User: The starting design is a 77-residue minibinder against pyridoxamine 5-phosphate oxidase from Actinomycetes. How does it sit on the target?

Target: MARWEDFVGAERELAKEVQTIFEAHTHKAIGTLRADGSPRVSGVECEFGHGELTFGMMPGSQKARDLQRDPRMEIHSATVDTDGSEPASWPGDAKISGRVTELTTPEERAPYSSDPSAAHHIFRVDIECVVRIKLDGDPLHLLVRTWRPGRPIEDVFAD

Starting design: MSVIELFSSKKHREKAAYANKYAPKMSEENLQELIDRVQAVKDAGGSDKEKLKALLEFLAVKMGAAEFRDIEEEDLD

Predicted complex (target, then binder):
Amino acid sequence: MARWEDFVGAERELAKEVQTIFEAHTHKAIGTLRADGSPRVSGVECEFGHGELTFGMMPGSQKARDLQRDPRMEIHSATVDTDGSEPASWPGDAKISGRVTELTTPEERAPYSSDPSAAHHIFRVDIECVVRIKLDGDPLHLLVRTWRPGRPIEDVFAD
Amino acid sequence: MSVIELFSSKKHREKAAYANKYAPKMSEENLQELIDRVQAVKDAGGSDKEKLKALLEFLAVKMGAAEFRDIEEEDLD
């Protein structure tokens, strides 16, 4: 698994694209696992900083409890409708899957919080897979680009 | 005055403190409206749970805080 900075170091331009899409909208969607294994999808605000991708959650929220029980998750960029007459204007999508680590000590939390002792949750993403989805090529085709730590990029043109 | 001061229990003050991250992003008028709405629930005898619900609903609607649009009743406990 990889930290955000490891991904940046391995694939600087892809990481720039993913960060740009994530930062284009304040809220992303995160998938977590309920106690019975069923999915929960909810809004989340992500932060890129200090070589990490992080996000916070309200103390005691069900989605935070999901992650404390089973750290597997996936974050999908905000979806954007596009005008079909201008296909090149579509920003595409990105998603990041992996696991989280909760930052629990004031020392770990200090870079991400003005009050490191506050009760809210701070989670750091450990990346297993990054997927970028966009139109690419001449003529334009749907490209699905996948990155995994320690592996070469895999590109698939999908319909 | 911070909206956190309108809550009594430690756990609800902690939840409100997290939500208060939106305060610097608000106009003075919107922040005052938020405080007034939570105060009105308090004045009507509402619980910390009911005050928190009002707080999070205001943020979801007025500030576009998508993280609070899918809050469940158990999250308010």

Expert: The binder's first helix lays Tyr18 against the target's Gly56 to Pro59 stretch and His120, with binder Lys15 alongside. Further up that helix, Lys21, Tyr22 and Lys25 gather around target Glu45. The binder's acidic tail runs past target His27 toward Arg34, Arg40, Ser61 and Gln62. All structures and outcomes here are computed predictions, untested by experiment.

User: What happens with glutamine in place of Lys21, phenylalanine in place of Tyr22 and leucine in place of Ala65? The lysine pairs with target Glu45, the tyrosine hydrogen-bonds to target His27 and Glu45, and the alanine grazes that histidine.

Expert: The variant is computed to be unfavorable. Glutamine only brushes target His120 and phenylalanine hardly reaches Glu45, so the missing charge and hydroxyl are likely costs.

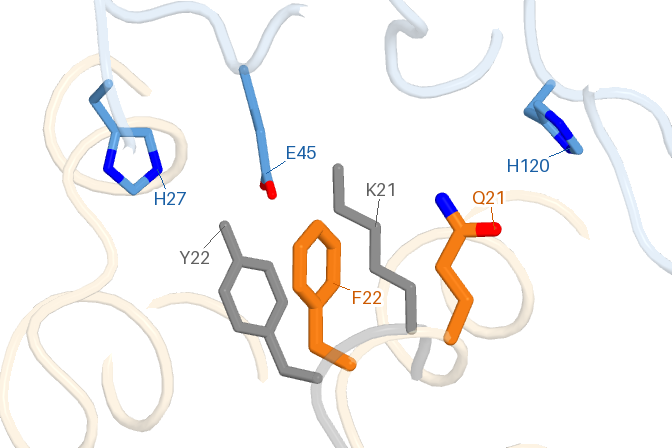
Phenylalanine in place of Tyr22 and glutamine in place of Lys21, with old side chains gray, new ones orange, and target His27, Glu45 and His120 blue. Only one of the repeated predictions is pictured each time, with dashes for its possible hydrogen bonds; the text goes by what most predictions agree on, which may be fewer bonds.

User: And leucine in place of both Ala65 and Glu74, which skim target His27 and rest on Gln62, respectively?

Expert: That is expected to hurt badly, and no reliable bound arrangement emerges. The tail may need a polar residue near target Gln62, though the two replacements cannot be separated.

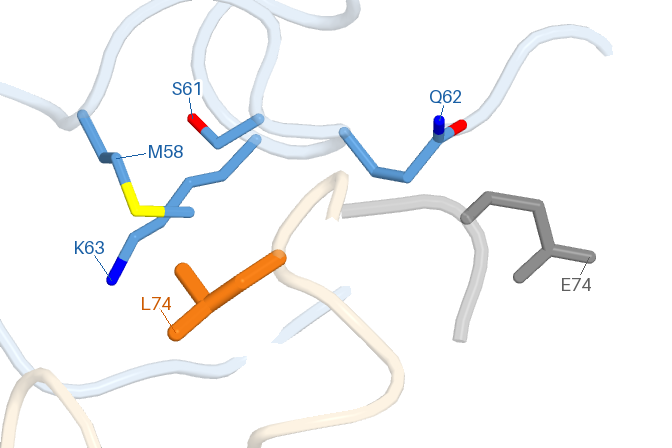
Leucine in place of Glu74, overlaid on the earlier pose near target Ser61, Gln62 and Lys63.

User: What about phenylalanine in place of Tyr18 and tyrosine in place of Lys25? The original tyrosine hydrogen-bonds to the backbone of target Gly56, and the lysine forms a salt bridge with target Glu45.

Expert: Binding is predicted to diminish sharply. Phenylalanine keeps most of the ring's packing without the hydrogen bond, while the new tyrosine finds no lasting partner. Removing a positive charge beside target Glu45 may contribute.

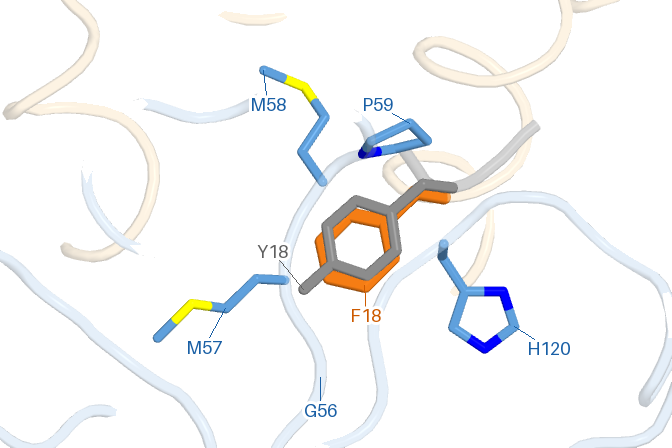
Phenylalanine in place of Tyr18, with target Gly56, Met58 and His120.

User: Suppose phenylalanine in place of Tyr18 comes with threonine in place of Tyr22, the partner of target His27 and Glu45.

Expert: This pairing is expected to hurt. Phenylalanine still packs, but threonine scarcely reaches target Glu45, and binder Lys21 and Lys25 lose their salt bridges. The larger Tyr22 perhaps helps organize that cluster.

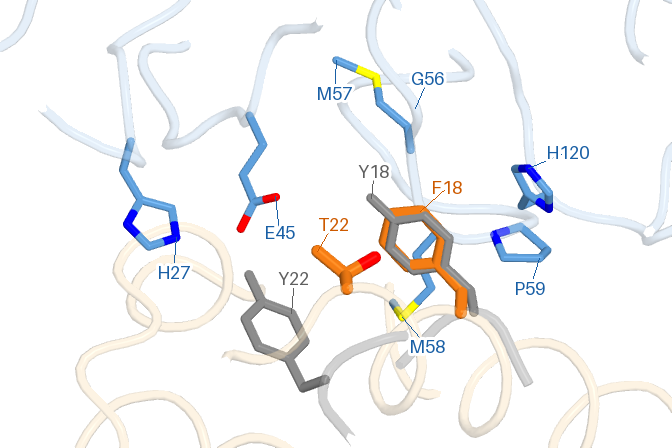
Phenylalanine in place of Tyr18 and threonine in place of Tyr22, with target His27, Glu45 and Met58.

User: How about methionine in place of Lys15 and isoleucine in place of Tyr18? Both old residues lie against target Met58, and the lysine bonds to the backbone of target Pro59.

Expert: It is computed to be strongly unfavorable, leaving the binder's placement uncertain. Methionine lacks lysine's hydrogen-bonding amine, and branched isoleucine probably fits poorly where a flat ring lies.

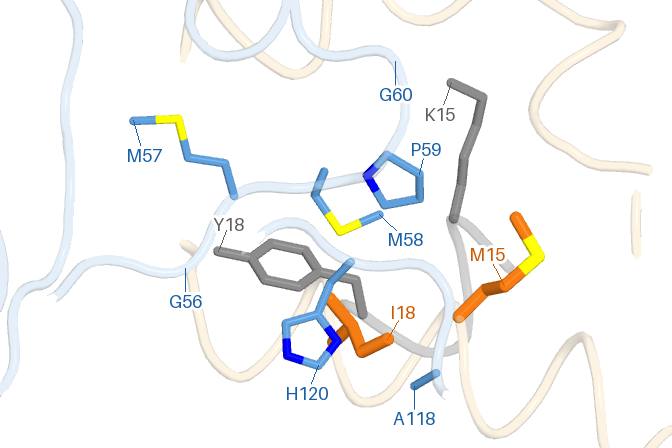
Isoleucine in place of Tyr18 and methionine in place of Lys15, with target Met58, Pro59 and His120.

User: Take isoleucine in place of Glu14, arginine in place of Lys15 and aspartate in place of Tyr22. On the target, the originals touch Ala119, then Met58 and Pro59, then His27 and Glu45.

Expert: Together they are predicted to diminish binding greatly, with no dependable pose. Aspartate would put a negative charge beside target Glu45, one plausible cause among several.

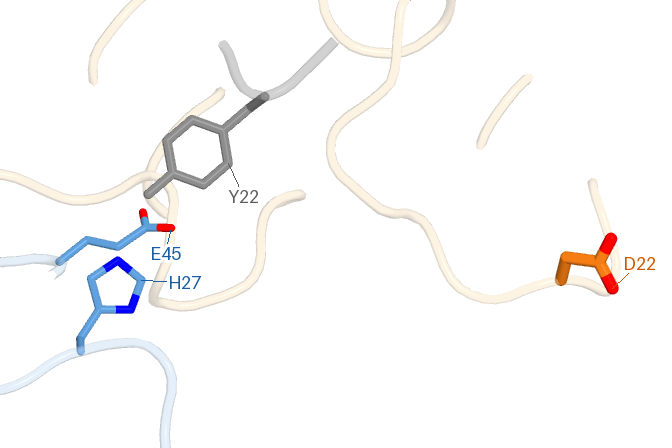
Aspartate in place of Tyr22, overlaid on the earlier pose beside target His27 and Glu45.

User: What of asparagine in place of Tyr22, with arginine in place of Glu72, which pairs with target Arg34 and Arg40?

Expert: These are expected to hurt severely, and the binder cannot be placed with confidence. Reversing the charge probably turns attraction into repulsion, and asparagine may be too short for the tyrosine's hydrogen bonds.

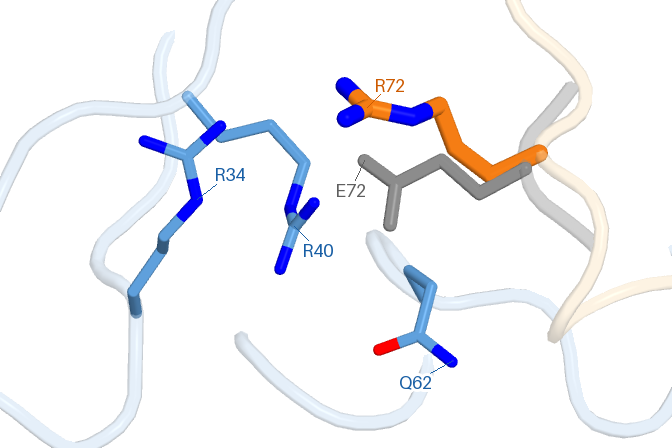
Arginine in place of Glu72, with target Arg34, Arg40 and Gln62.

User: And arginine in place of Lys15, by target Pro59, with tyrosine in place of Ala66, which leans on target His27?

Expert: The result is computed to be unfavorable. Tyrosine adds packing against target Ala29, Ser42 and Gly43, and arginine keeps the backbone bond but approaches the like-charged target Arg65. Binder Lys25 loses its salt bridge and Asp70 its hydrogen bond, so polar losses may outweigh the added surface.

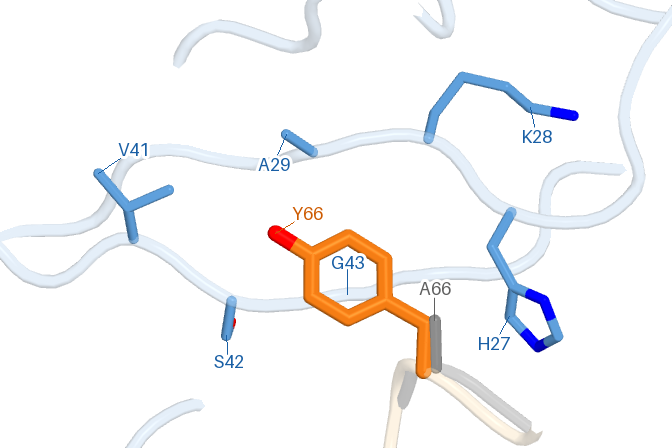
Tyrosine in place of Ala66, with target His27, Ala29, Ser42 and Gly43.

User: How does arginine in place of Tyr22 fare with glycine in place of Ala65? Both originals reach target His27, the alanine only faintly.

Expert: The variant is expected to hurt. Arginine forms a salt bridge with target Glu45, but binder Lys21 and Lys25 lose theirs, suggesting competition for one carboxylate.

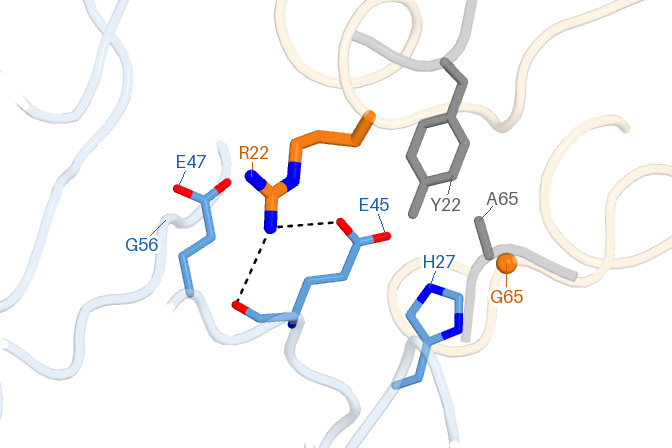
Arginine in place of Tyr22 and glycine in place of Ala65, with target His27 and Glu45.

User: Consider arginine in place of both Lys15 and Glu67, plus aspartate in place of Glu72. On the target, the lysine meets Pro59, the first glutamate lies on His27 near Glu45, and the second pairs with Arg34 and Arg40.

Expert: This is computed to be highly unfavorable. No trustworthy pose results, so contacts cannot say which replacement is responsible.

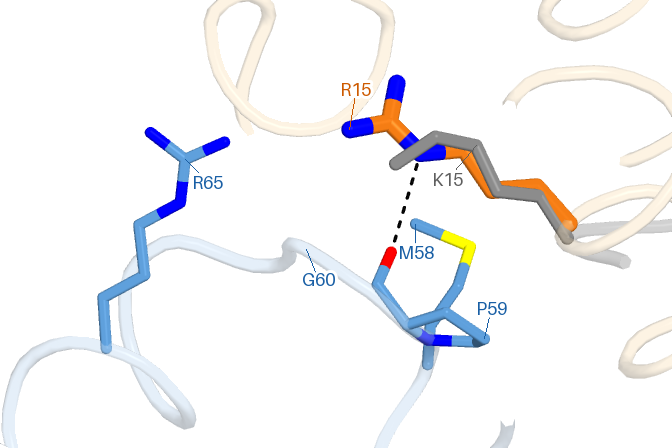
Arginine in place of Lys15, with target Met58, Pro59 and Arg65.

User: What if arginine in place of Glu67 joins glutamine in place of Lys21 and glutamate in place of Ala65? All the originals sit around target His27 and Glu45.

Expert: Binding is predicted to diminish steeply, with no settled placement. Any relief of repulsion near target Glu45 seems insufficient, perhaps because a salt bridge is removed and another acid arrives.

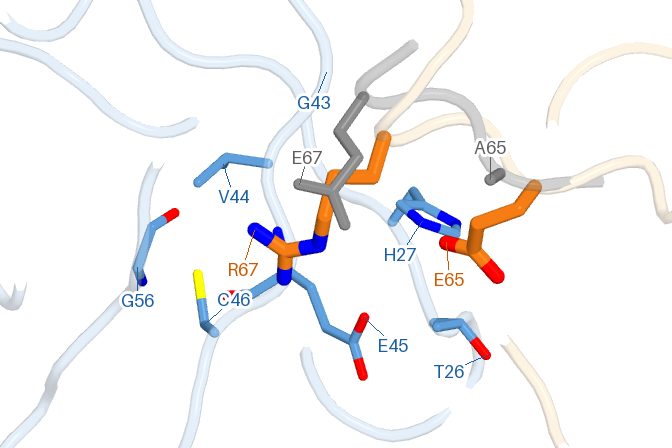
Arginine in place of Glu67 and glutamate in place of Ala65, overlaid on the earlier pose near target His27 and Glu45.

User: And isoleucine in place of Glu14, which rests on target Ala119, with serine in place of Ala65, at the edge of target His27?

Expert: They are expected to hurt considerably. Isoleucine gains contact with target Pro59, yet binder Lys21, Tyr22 and Glu72 each lose a polar interaction. Local contacts do not explain those distant losses.

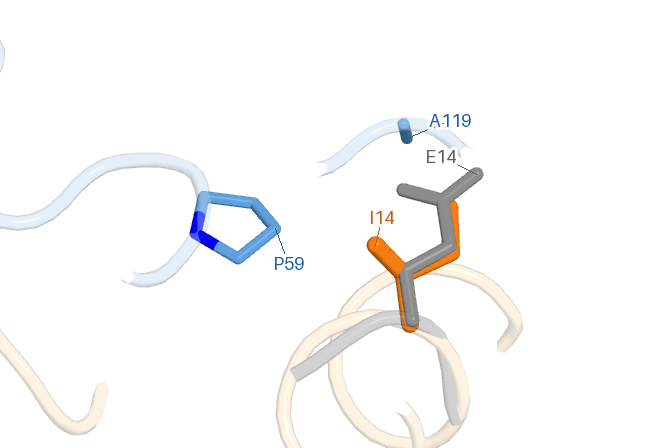
Isoleucine in place of Glu14, with target Pro59 and Ala119.

User: What about aspartate in place of Glu74 and glutamate in place of Asp75? The first original rests on target Gln62, while the second touches target Ser61 and bonds to the Gln62 backbone.

Expert: The swap is predicted to boost binding, and it displaces the starting design as the incumbent. Binder Asp74 hydrogen-bonds to target Gln62 and forms a salt bridge with Arg65. Binder Glu75 keeps the backbone bond and adds packing on that glutamine. Although the tail loses contacts with target Ser42, Gly43 and Arg34, its charge is unchanged, so side-chain length probably positions the acids better.

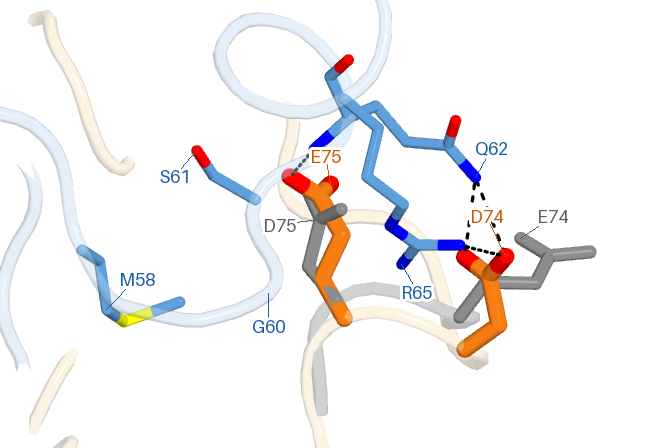
Glutamate in place of Asp75 and aspartate in place of Glu74, with target Ser61, Gln62 and Arg65.

User: On that incumbent, how do tyrosine in place of Ala66 and valine in place of Glu67 fare? The alanine touches target His27, and the glutamate sits near target Glu45.

Expert: They are computed to be very unfavorable, yielding no convincing complex. A bulky ring next to a branched residue might distort the loop.

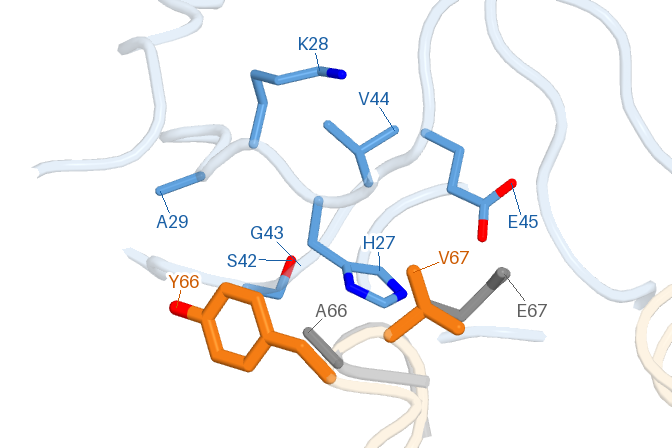
Valine in place of Glu67 and tyrosine in place of Ala66, with target His27, Gly43 and Glu45.

User: Suppose isoleucine goes in place of Lys15, by target Met58 and Pro59, with glutamate in place of Asp74 and aspartate in place of Glu75, both by target Gln62.

Expert: That is expected to hurt greatly. Isoleucine touches target Met58 but cannot bond to the Pro59 backbone, and the reverted tail gives up target Arg65. Binder Lys21 and Leu56 also lose contacts. Losses in both helix and tail probably contribute.

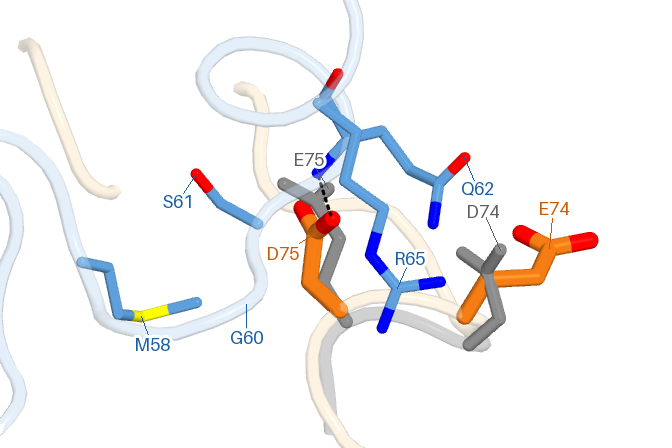
Aspartate in place of Glu75 and glutamate in place of Asp74, with target Ser61, Gln62 and Arg65.

User: What of methionine in place of Leu56, serine in place of Asp74 and glutamine in place of Glu75? The leucine lies against target Met58, and the acids engage target Ser61, Gln62 and Arg65.

Expert: Binding is predicted to diminish markedly, and the pose is unresolved. Neutralizing two acids near target Arg65 is a plausible cause, though methionine may also matter.

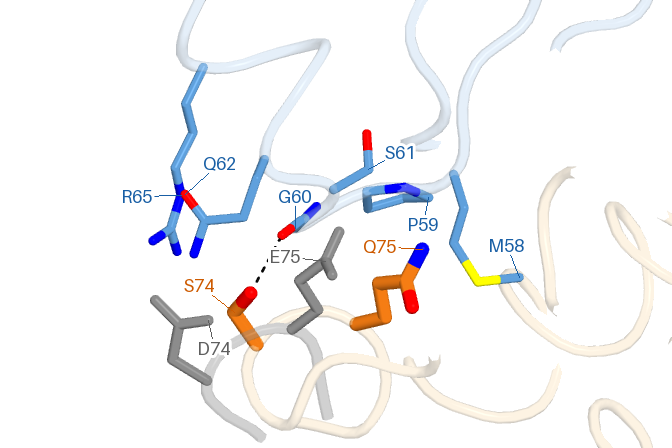
Glutamine in place of Glu75 and serine in place of Asp74, with target Ser61, Gln62 and Arg65.

User: How about aspartate in place of Glu14, phenylalanine in place of Tyr18 and aspartate in place of Gly64? The glutamate touches target Ala119, the tyrosine bonds to target Gly56, and the glycine's backbone bonds to target His27.

Expert: This variant is computed to be favorable and becomes the incumbent. Binder Asp14 and Phe18 keep their predecessors' packing, Asp64 only skims target His27, and binder Glu67 settles against that histidine. Two hydrogen bonds disappear, so the contacts do not readily explain the gain. Phenylalanine also appears in unfavorable variants, and no single replacement can take the credit.

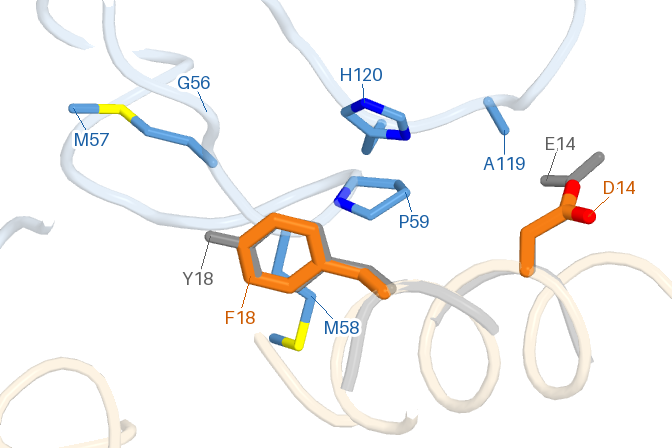
Phenylalanine in place of Tyr18 and aspartate in place of Glu14, with target Gly56, Met58, Ala119 and His120.

User: And tyrosine in place of Lys15 with glutamine in place of Glu67? The lysine holds target Met58 and Pro59, and the glutamate lies on target His27 near Glu45.

Expert: The pair is expected to hurt substantially, with no clear docking, so the incumbent stays. Losing the lysine's bond to the target backbone may matter, but the glutamine's effect is not isolated.

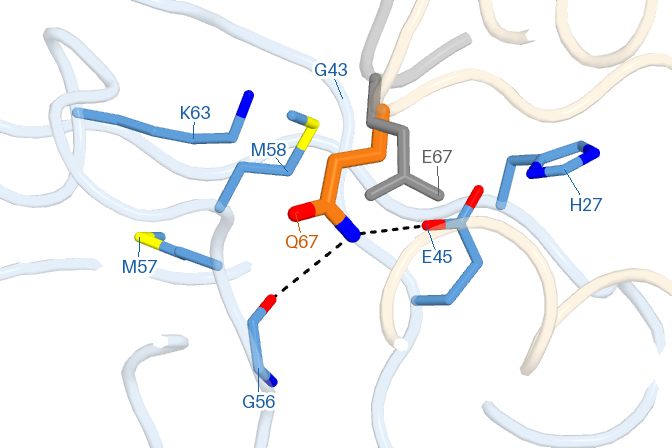
Glutamine in place of Glu67, with target His27, Gly43 and Glu45.

User: Which design comes out best overall?

Expert: It is this one: MSVIELFSSKKHRDKAAFANKYAPKMSEENLQELIDRVQAVKDAGGSDKEKLKALLEFLAVKMDAAEFRDIEEDELD

It carries aspartate in place of Glu14, Gly64 and Glu74, phenylalanine in place of Tyr18, and glutamate in place of Asp75. It is computed to be far more favorable than the start, with a confidently predicted interface.

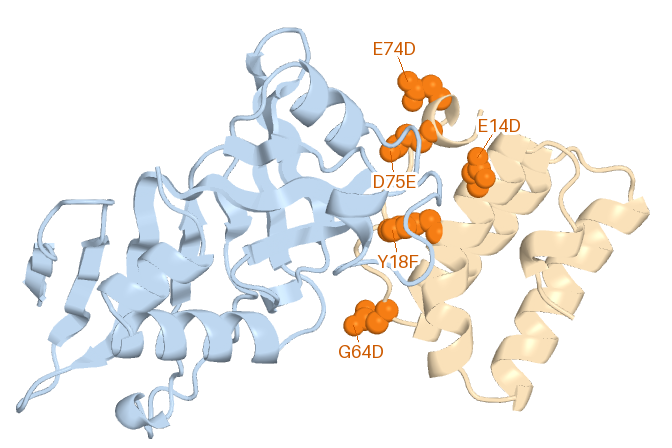
The final complex, with the target pale blue, the binder pale orange, and side chains that differ from the start as orange spheres.

User: What does this target want from a binder?

Expert: On the binder's first helix, the predictions favor an aromatic ring at 18 against target Gly56, Met57, Met58 and His120, with the hydroxyl apparently optional. They favor lysine at 15 for the target's Pro59 backbone, lysines at 21 and 25 for target Glu45, and tyrosine at 22 for target His27. Binder Asp14, Leu56, Ala66 and Glu67 supply the surrounding packing. In the tail, they favor well-placed acids: Glu72 for target Arg40, Asp74 for target Gln62 and Arg65, and Glu75 for target Ser61 and Gln62.

They disfavor variants that neutralize or reverse those acids, replace the three lysines or Tyr22, or add bulk at binder position 66. Because every variant combines replacements, these preferences are inferences, but extra packing repeatedly fails to compensate for lost polar contacts.